# Editing a minibinder against peptidoglycan-associated lipoprotein

The target is bacterial peptidoglycan-associated lipoprotein.

Target sequence: MQGYLQNEIGDRVYFETNKHNINSAAAFILESQANWLNSTPGFQIIIEGHCDERGTREYNLALGERRANSVKEFLVSLGVDSGRITTISYGKERPAADGSTSESWAENRRSVTVVGSE

Starting binder sequence: LEEIFRFLFRAYKNANPEELKELLKIVEEMMEELEKFIEENEFSEDEEIKKMVKDAKTLLQFLYALRRMIRNKQ

Predicted starting complex, target first:
């Protein structure tokens, strides 16, 4: 399940600094996720919100939650049952890329969809 | 932009291992060009250039996702 999501659909979407809106790049990937979820009932997902290192821990915890919620709302608008979706924010605590570069920060500003068990 | 996303995503899905290596190279070159364009034009007051910068940023975000998918398959 997770491997198919990662390799055939895309498990994550990215954000601009301090933003949580769904742009057309994110929408493209999330539409594919929604189509898959709607055709494959019977499992839960977790939507993780993540941030780059800049700012306070508390600020980034809130921003991560907004990112995860934006993704959840988008998937629900495409027919995904809200009961299948749990959101969590990791703020800046779980970086995908280390370093203080614009590239590392861009890779960290993300939401990750994780397949959970029923 | 969505047409570009669909074209690149289909190329990814249909690629054999050698084609994936070539696609990764193309994606990385596109990312470098987009980053340079954004850096050079980020603060332009020209409305058409502002639009191009916004589109470049959006495409770059898609390419981050695609690059990761390609790297995971290798």
């Amino acid at each position: 399940m997770q491997g198919y999501l990662q390799n055939e659909i895309g498990d994550r979407v990215y954000f601009e600094t301090n933003k949580h809106n769904i742009n057309s790049a994110a929408a493209f990937i999330l539409e594919s996720q929604a189509n898959w979820l709607n055709s494959t009932p019977g499992f839960q997902i977790i939507i993780e919100g993540h941030c780059d290192e800049r700012g306070t821990r508390e600020y980034n915890l809130a921003l991560g939650e907004r990112r995860a919620n934006s993704v959840k709302e988008f998937l629900v608008s495409l027919g995904v049952d809200s009961g299948r979706i749990t959101t969590i924010s990791y703020g800046k605590e779980r970086p995908a890329a280390d370093g203080s570069t614009s590239e590392s920060w861009a890779e960290n500003r993300r939401s990750v969809t994780v397949v959970g068990s029923e | 932009l969505e047409e570009i996303f669909r074209f690149l995503f289909r190329a990814y899905k249909n690629a054999n291992p050698e084609e994936l290596k070539e696609l990764l190279k193309i994606v990385e070159e596109m990312m470098e060009e987009l980053e340079k364009f954004i850096e050079e034009n980020e603060f332009s007051e020209d409305e058409e250039i502002k639009k191009m910068v916004k589109d470049a940023k959006t495409l770059l975000q898609f390419l981050y996702a695609l690059r990761r998918m390609i790297r995971n398959k290798q």

All structures and binding effects described here are computational predictions, and none comes from an experiment.

## The binder's first and third helices

The first variant puts methionine in place of Phe5 in the starting binder, which is the initial baseline. Predicted affinity decreases. From the binder's first helix, either side chain rests against the target's Ser24, Ala25 and Phe28. Since the partners are the same, the contacts alone do not explain the loss, though a rigid ring may fit this surface better than a flexible chain. Phe5 stays.

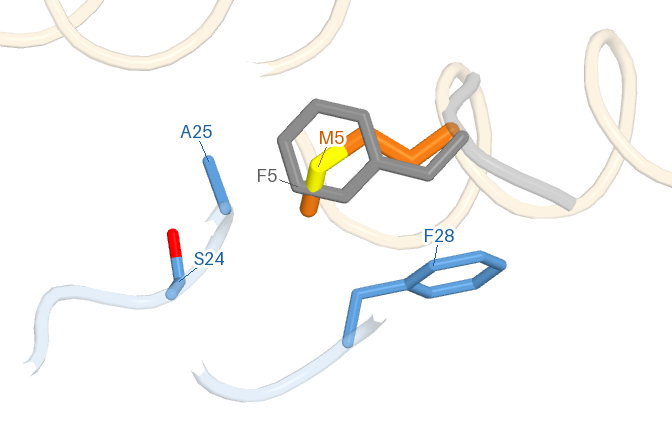
Methionine (orange) in place of the binder's Phe5 (gray), with the target's Ser24, Ala25 and Phe28 in blue. In every panel, a dashed line is a polar contact in that particular model; the description keeps to bonds found in a majority of the models.

With leucine in place of Tyr12 and tryptophan in place of Tyr64, computed binding goes down. The binder's Tyr12 hydrogen-bonds to the backbone of the target's Asn7, whereas leucine finds no lasting partner. On the third helix, tryptophan still meets the target's Tyr14, Glu103 and Glu107 but leaves Ala106, and the binder's Arg67 loses its salt bridges to those glutamates. Either edit could be responsible, and neither is kept.

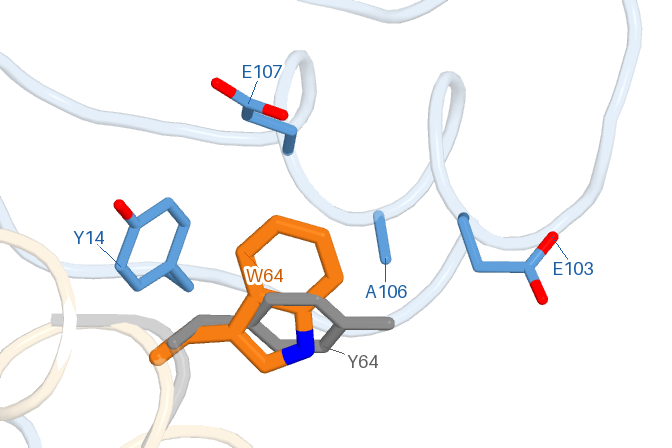
Tryptophan in place of Tyr64, with the target's Tyr14, Glu103, Ala106 and Glu107.

Tryptophan in place of Ala65 is computed to be strongly unfavorable. Alanine sits against the target's Tyr14, and tryptophan also reaches Gly10 and Ile29, while the binder's Phe9 loses touch with the target's Ile9. The bulky ring probably crowds a close-fitting spot, so its wider reach is no advantage. Alanine remains.

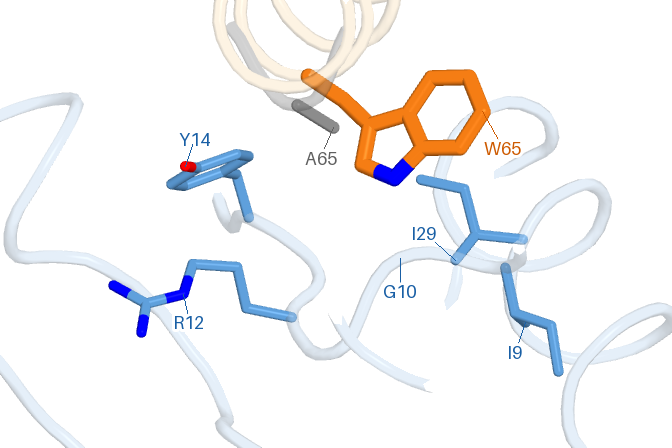
Tryptophan in place of Ala65, with the target's Ile9, Gly10, Arg12, Tyr14 and Ile29.

A variant with tyrosine in place of Arg67 and arginine in place of Lys73 is far less likely to bind, by the model. In the baseline, Arg67 forms salt bridges with the target's Glu103 and Glu107, and Lys73 with the target's Glu8. The variant cannot be placed reliably on the target, so its contacts are unknown. Losing the charge at position 67 is a plausible cause, but the edits are not separated. Both are discarded.

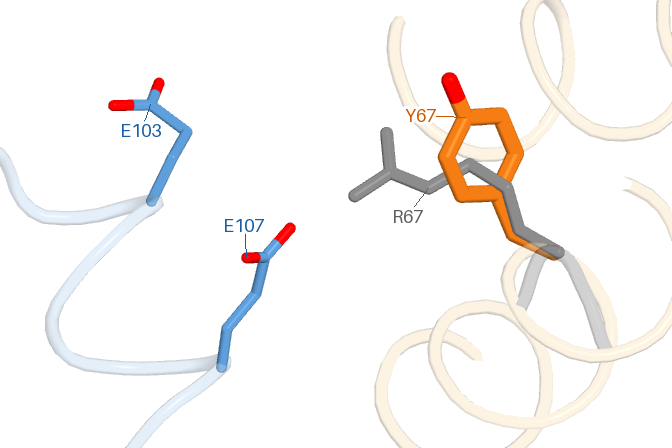
Tyrosine in place of Arg67, with the target's Glu103 and Glu107.

## Around the target's Tyr14 strand

With histidine in place of Gln61, predicted affinity increases. Glutamine lies against the target's Tyr14 and hydrogen-bonds to its Asn23. Histidine preserves both interactions and also meets the target's Phe15 and Glu16. Its flat, polar ring seems to cover more surface while still serving as a hydrogen-bond partner. This variant becomes the baseline.

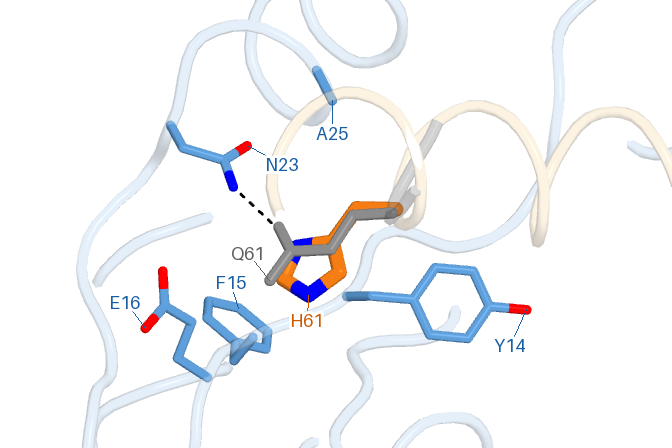
Histidine in place of Gln61, with the target's Tyr14, Phe15, Glu16 and Asn23.

Next come phenylalanine in place of Tyr12 and glutamine in place of His61, and predicted affinity is lower. Without a hydroxyl, residue 12 loses its hydrogen bond to the target's backbone and only grazes Asn7 and Glu8. Glutamine gives up the target's Phe15 and Glu16. Undoing the previous edit could account for the drop, so the cost of phenylalanine is uncertain. The baseline holds.

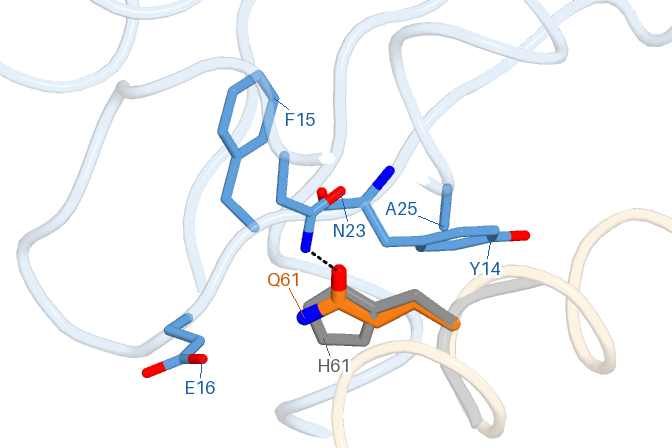
Glutamine in place of His61, with the target's Tyr14, Phe15, Glu16 and Asn23.

When the binder takes tyrosine in place of Glu2 and histidine in place of Arg68, computed binding goes up. Glu2 has no stable partner, but tyrosine lies against the target's Ser24 and Phe28 and hydrogen-bonds to Glu31 and the Phe28 backbone. Arg68 pairs with the target's Asp11, yet sits close to its positively charged Arg12. Histidine trades that salt bridge for a hydrogen bond to Arg12, plausibly easing repulsion. The binder's Lys73 also loses its salt bridge. Both edits enter the baseline, with their separate shares unknown.

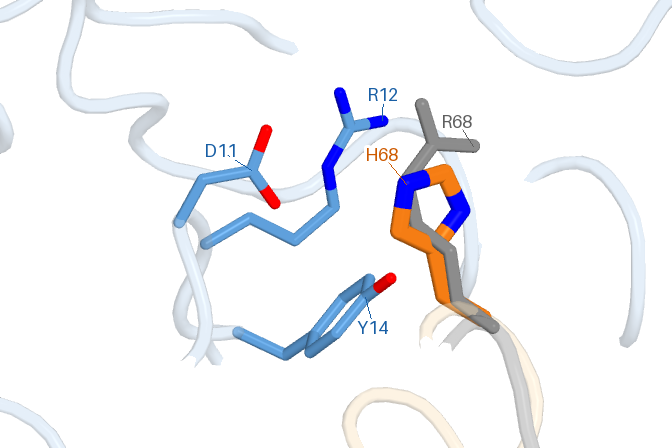
Histidine in place of Arg68, with the target's Asp11, Arg12 and Tyr14.

## The target's Ile9 and Phe28 helices and nearby loops

Valine in place of Phe9, together with leucine in place of Asn72, leaves predicted affinity about the same. Valine retains the target's Phe28 but no longer reaches Ile9. Leucine exchanges hydrogen bonds with the target's Gln6 and Asn7 for simple packing against Gln6. The lost contacts may be dispensable, or the edits may offset each other. Neither is carried forward.

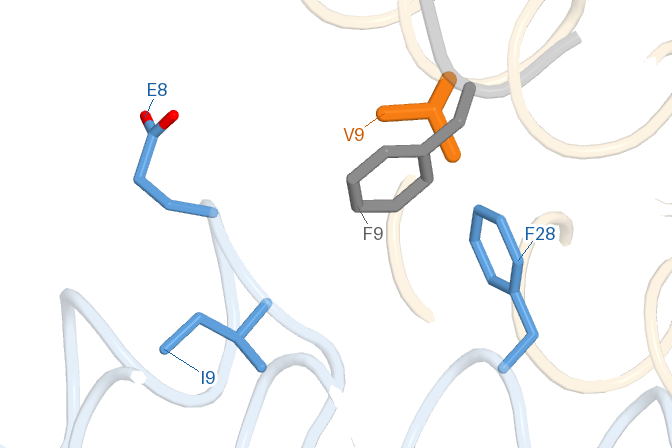
Valine in place of Phe9, with the target's Glu8, Ile9 and Phe28.

Combining glutamine in place of His61 with isoleucine in place of Met69 is computed to be unfavorable. In this baseline, His61 also hydrogen-bonds to the backbone of the target's Tyr14, and glutamine loses both that bond and the contact with Glu16. Methionine lies over the target's Ile9 and Gly10, while branched isoleucine meets Asn7 and Gly10. Both changes may contribute, and both are dropped.

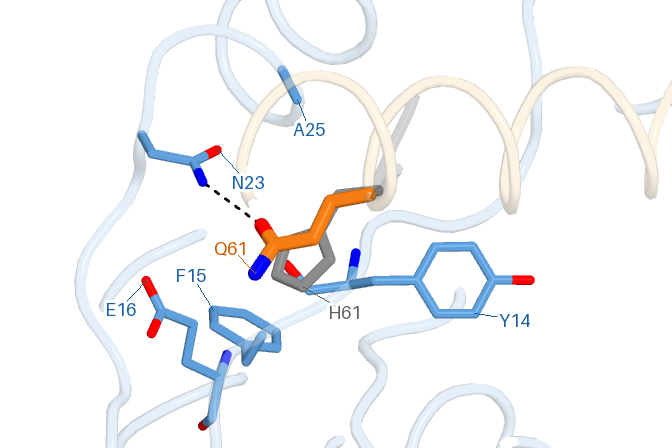
Glutamine in place of His61, beside the target's Tyr14, Phe15, Glu16 and Asn23.

With aspartate in place of Tyr2, computed binding is essentially unchanged. Aspartate keeps none of tyrosine's contacts with the target's Ser24, Phe28 and Glu31, so these apparently add little, however convincing they look. That suggests His68 supplies much of the earlier paired gain. The baseline keeps Tyr2.

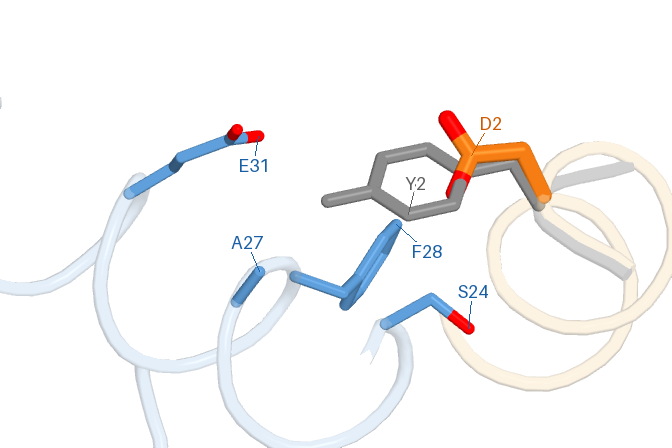
Aspartate in place of Tyr2, with the target's Ser24, Ala27, Phe28 and Glu31.

Arginine in place of His61 makes the design less likely to bind, by the model. It gains a salt bridge to the target's Glu16, but loses Phe15 and the hydrogen bonds to Asn23 and the Tyr14 backbone. It also brings a positive charge near the target's Arg109. The new ion pair seems too little to repay those costs, and His61 stays.

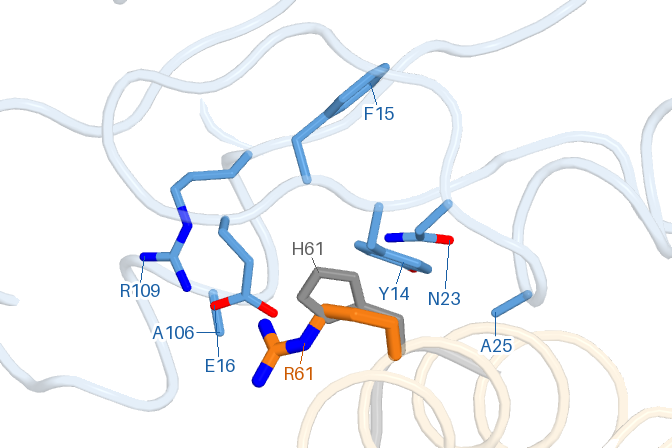
Arginine in place of His61, with the target's Tyr14, Phe15, Glu16, Asn23 and Arg109.

With lysine in place of Met69, predicted affinity decreases sharply. Lysine touches the target's Gly10 but not Ile9. The binder's Phe9 loses Ile9 as well, and its Lys13 no longer hydrogen-bonds to the backbone of the target's Glu8. A charged group is probably hard to accommodate where nonpolar methionine fits, unsettling nearby contacts. Met69 is retained.

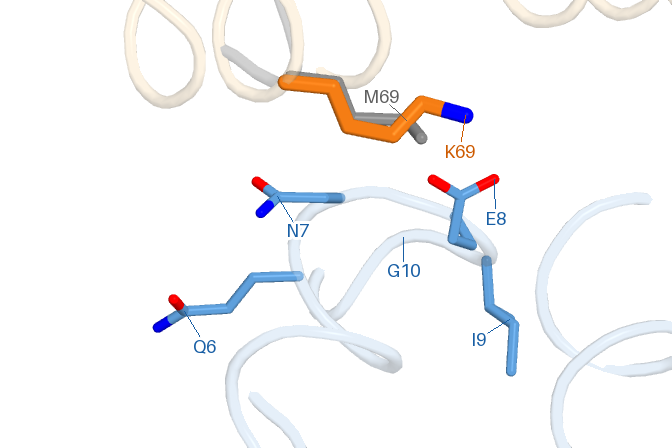
Lysine in place of Met69, with the target's Asn7, Glu8, Ile9 and Gly10.

For arginine in place of Tyr2 plus valine in place of Phe5, predicted affinity is lower. Arginine makes no persistent contact, and valine keeps only Phe28 of the target patch formed by Ser24, Ala25 and Phe28. The binder's Arg6 also comes away from Phe28. Given the tolerance of position 2 for aspartate, the smaller side chain at position 5 is the likelier cause. Neither edit is adopted.

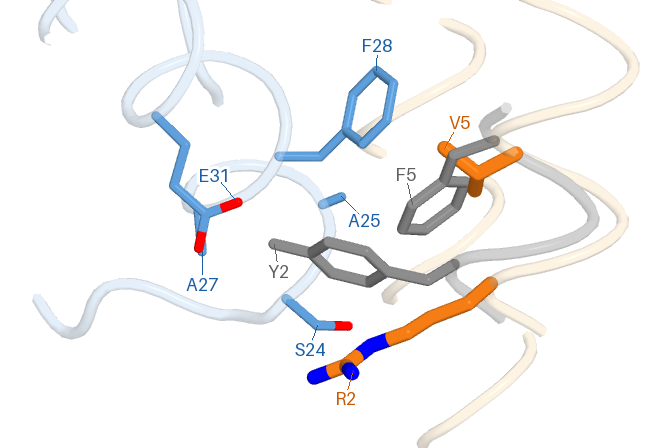
Arginine in place of Tyr2 and valine in place of Phe5, with the target's Ser24, Ala25, Phe28 and Glu31.

Pairing arginine in place of Tyr2 with glutamine in place of His61 is computed to be roughly neutral. Here arginine rests on the target's Phe28 and forms a salt bridge with Glu31. Glutamine again loses the target's Glu16 and the bond to the Tyr14 backbone. The salt bridge might compensate, although its absence in the previous variant makes that reading tentative. The baseline is unchanged.

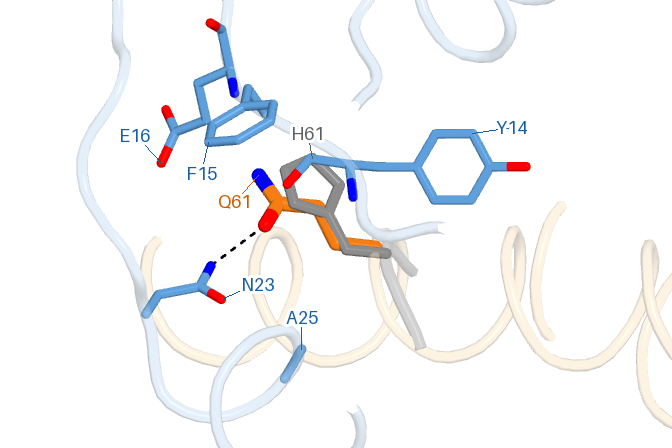
Glutamine in place of His61, near the target's Tyr14, Phe15, Glu16 and Asn23.

## The target's glutamates and packing surfaces

With asparagine in place of His61 and glutamate in place of Arg67, computed binding goes down steeply. Asparagine touches the target's Tyr14 and hydrogen-bonds to Glu16, but loses Phe15 and Asn23. Glutamate forfeits the salt bridges to the target's Glu103 and Glu107 and finds no replacement. Reversing the charge beside this acidic pair is probably costly, though asparagine may share the blame. Both edits are set aside.

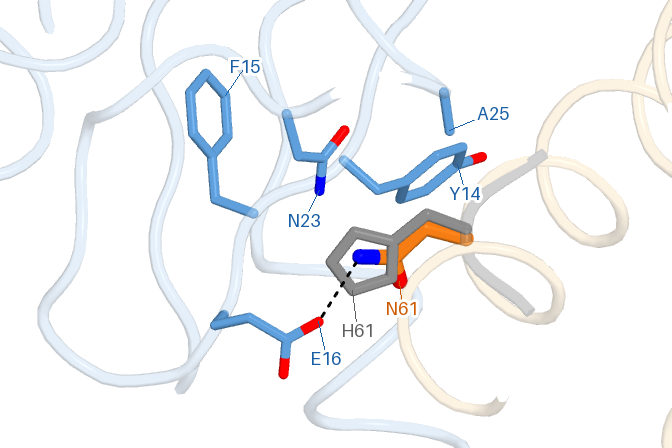
Asparagine in place of His61, with the target's Tyr14, Phe15, Glu16 and Asn23.

Leucine in place of Phe5 gives a much lower predicted affinity. Leucine still meets the target's Ala25 and Phe28 but misses Ser24. Alongside the methionine and valine variants, this suggests that hydrophobicity is not enough and that the broad aromatic ring matters. The modest contact change does not explain the size of the drop. Phe5 remains.

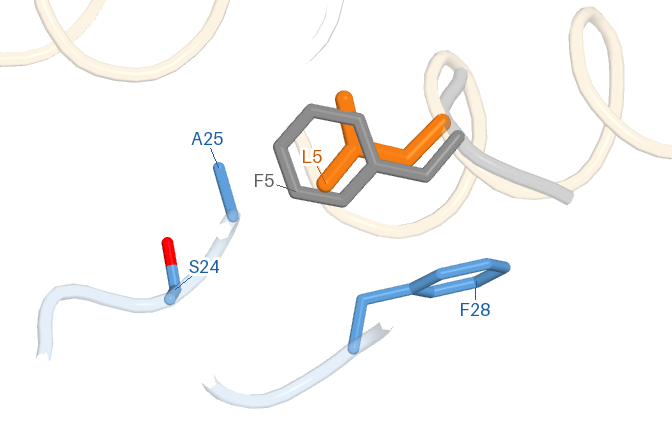
Leucine in place of Phe5, with the target's Ser24, Ala25 and Phe28.

With methionine in place of Tyr2, the design is about as likely to bind as the baseline, by the model. Methionine touches only the target's Phe28 and makes none of tyrosine's hydrogen bonds. Position 2 again appears permissive, and the edit is not kept.

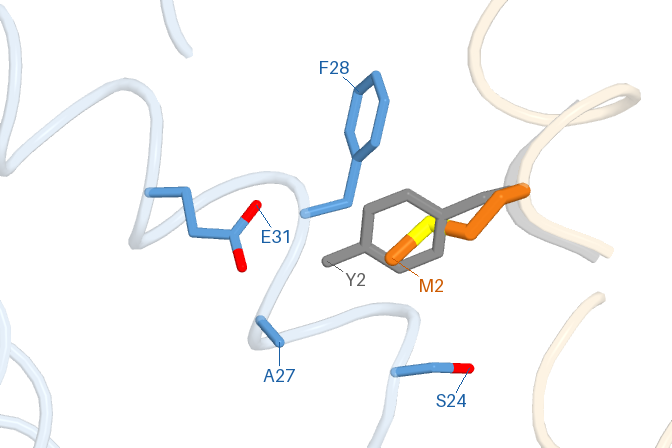
Methionine in place of Tyr2, with the target's Ser24, Ala27, Phe28 and Glu31.

Another variant has glutamate in place of Lys54 and isoleucine in place of Met69, and predicted affinity decreases. Neither side chain at position 54 holds a contact with the target, while isoleucine again meets the target's Asn7 instead of Ile9. Its presence in two unfavorable pairs casts suspicion on isoleucine, but a longer-range effect of the charge reversal remains possible. The baseline stands.

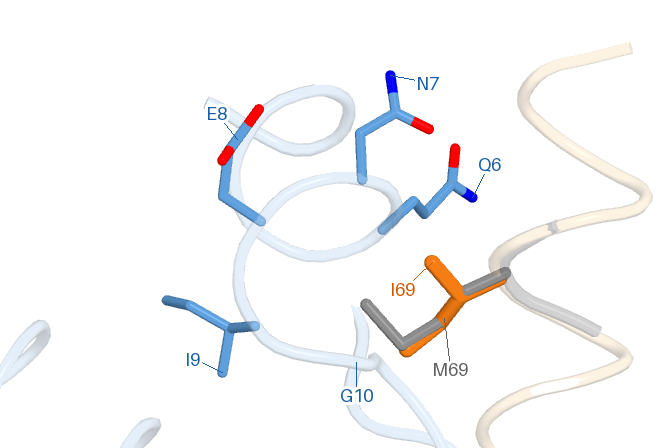
Isoleucine in place of Met69, with the target's Asn7, Glu8, Ile9 and Gly10.

Glutamine in place of Ala65 is computed to be highly unfavorable. Glutamine leaves the target's Tyr14 for Gly10, Arg12 and Ile29, and hydrogen-bonds to the Arg12 backbone. Meanwhile, the binder's Met69 loses the target's Ile9. As with tryptophan, a larger side chain gains partners while a neighbor loses one, which points to limited room. Ala65 stays.

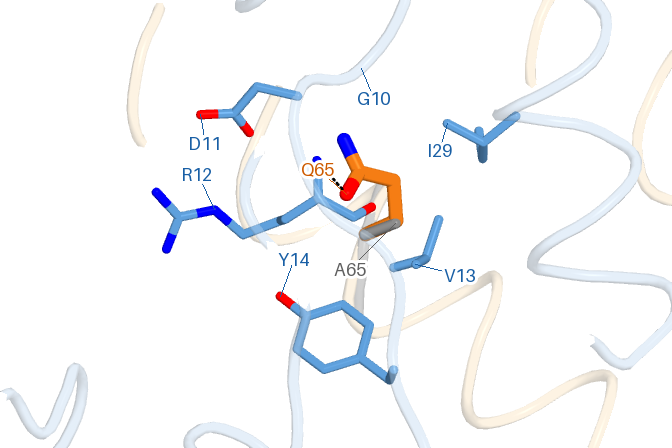
Glutamine in place of Ala65, with the target's Gly10, Arg12, Tyr14 and Ile29.

## The whole interface

The best design carries tyrosine in place of Glu2, histidine in place of Gln61 and histidine in place of Arg68. Its predicted affinity is far higher than that of the starting binder, and its interface is modelled with confidence.

Final binder sequence: LYEIFRFLFRAYKNANPEELKELLKIVEEMMEELEKFIEENEFSEDEEIKKMVKDAKTLLHFLYALRHMIRNKQ

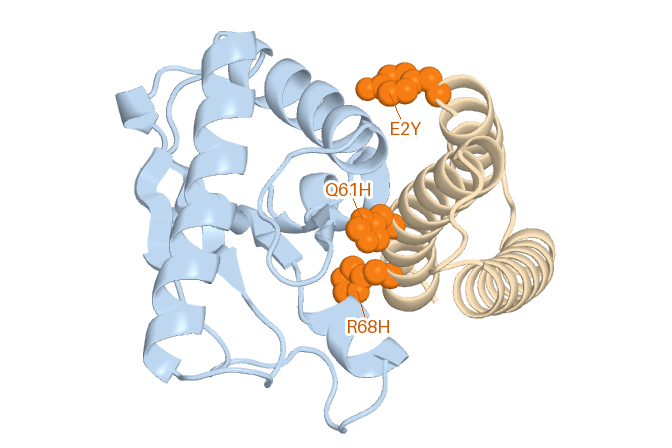
The final complex, with the target in pale blue, the binder in pale orange and the side chains that differ from the start as orange spheres.

Along the binder's third helix, the predictions favor histidine at position 61, where it combines packing on the target's Tyr14, Phe15 and Glu16 with hydrogen bonding to Asn23. They favor a small alanine at 65 and a flexible, nonpolar methionine at 69, over the target's Ile9 and Gly10. Paired edits give less direct support for histidine at 68 beside the target's Arg12, and for arginine at 67 facing its Glu103 and Glu107.

On the first helix, the clearest preference is for phenylalanine at position 5, spanning the target's Ser24, Ala25 and Phe28. Position 2 accepts varied side chains. The binder's Tyr12, like Tyr64 on the third helix, seems worth keeping, though neither is edited alone.

The predictions argue against bulk at position 65, aliphatic replacements at 5, positive charge at 61 or 69, and probably the loss of positive charge at 67. They favor side chains that fit the available space and the target's nearby charges over those that merely add contacts.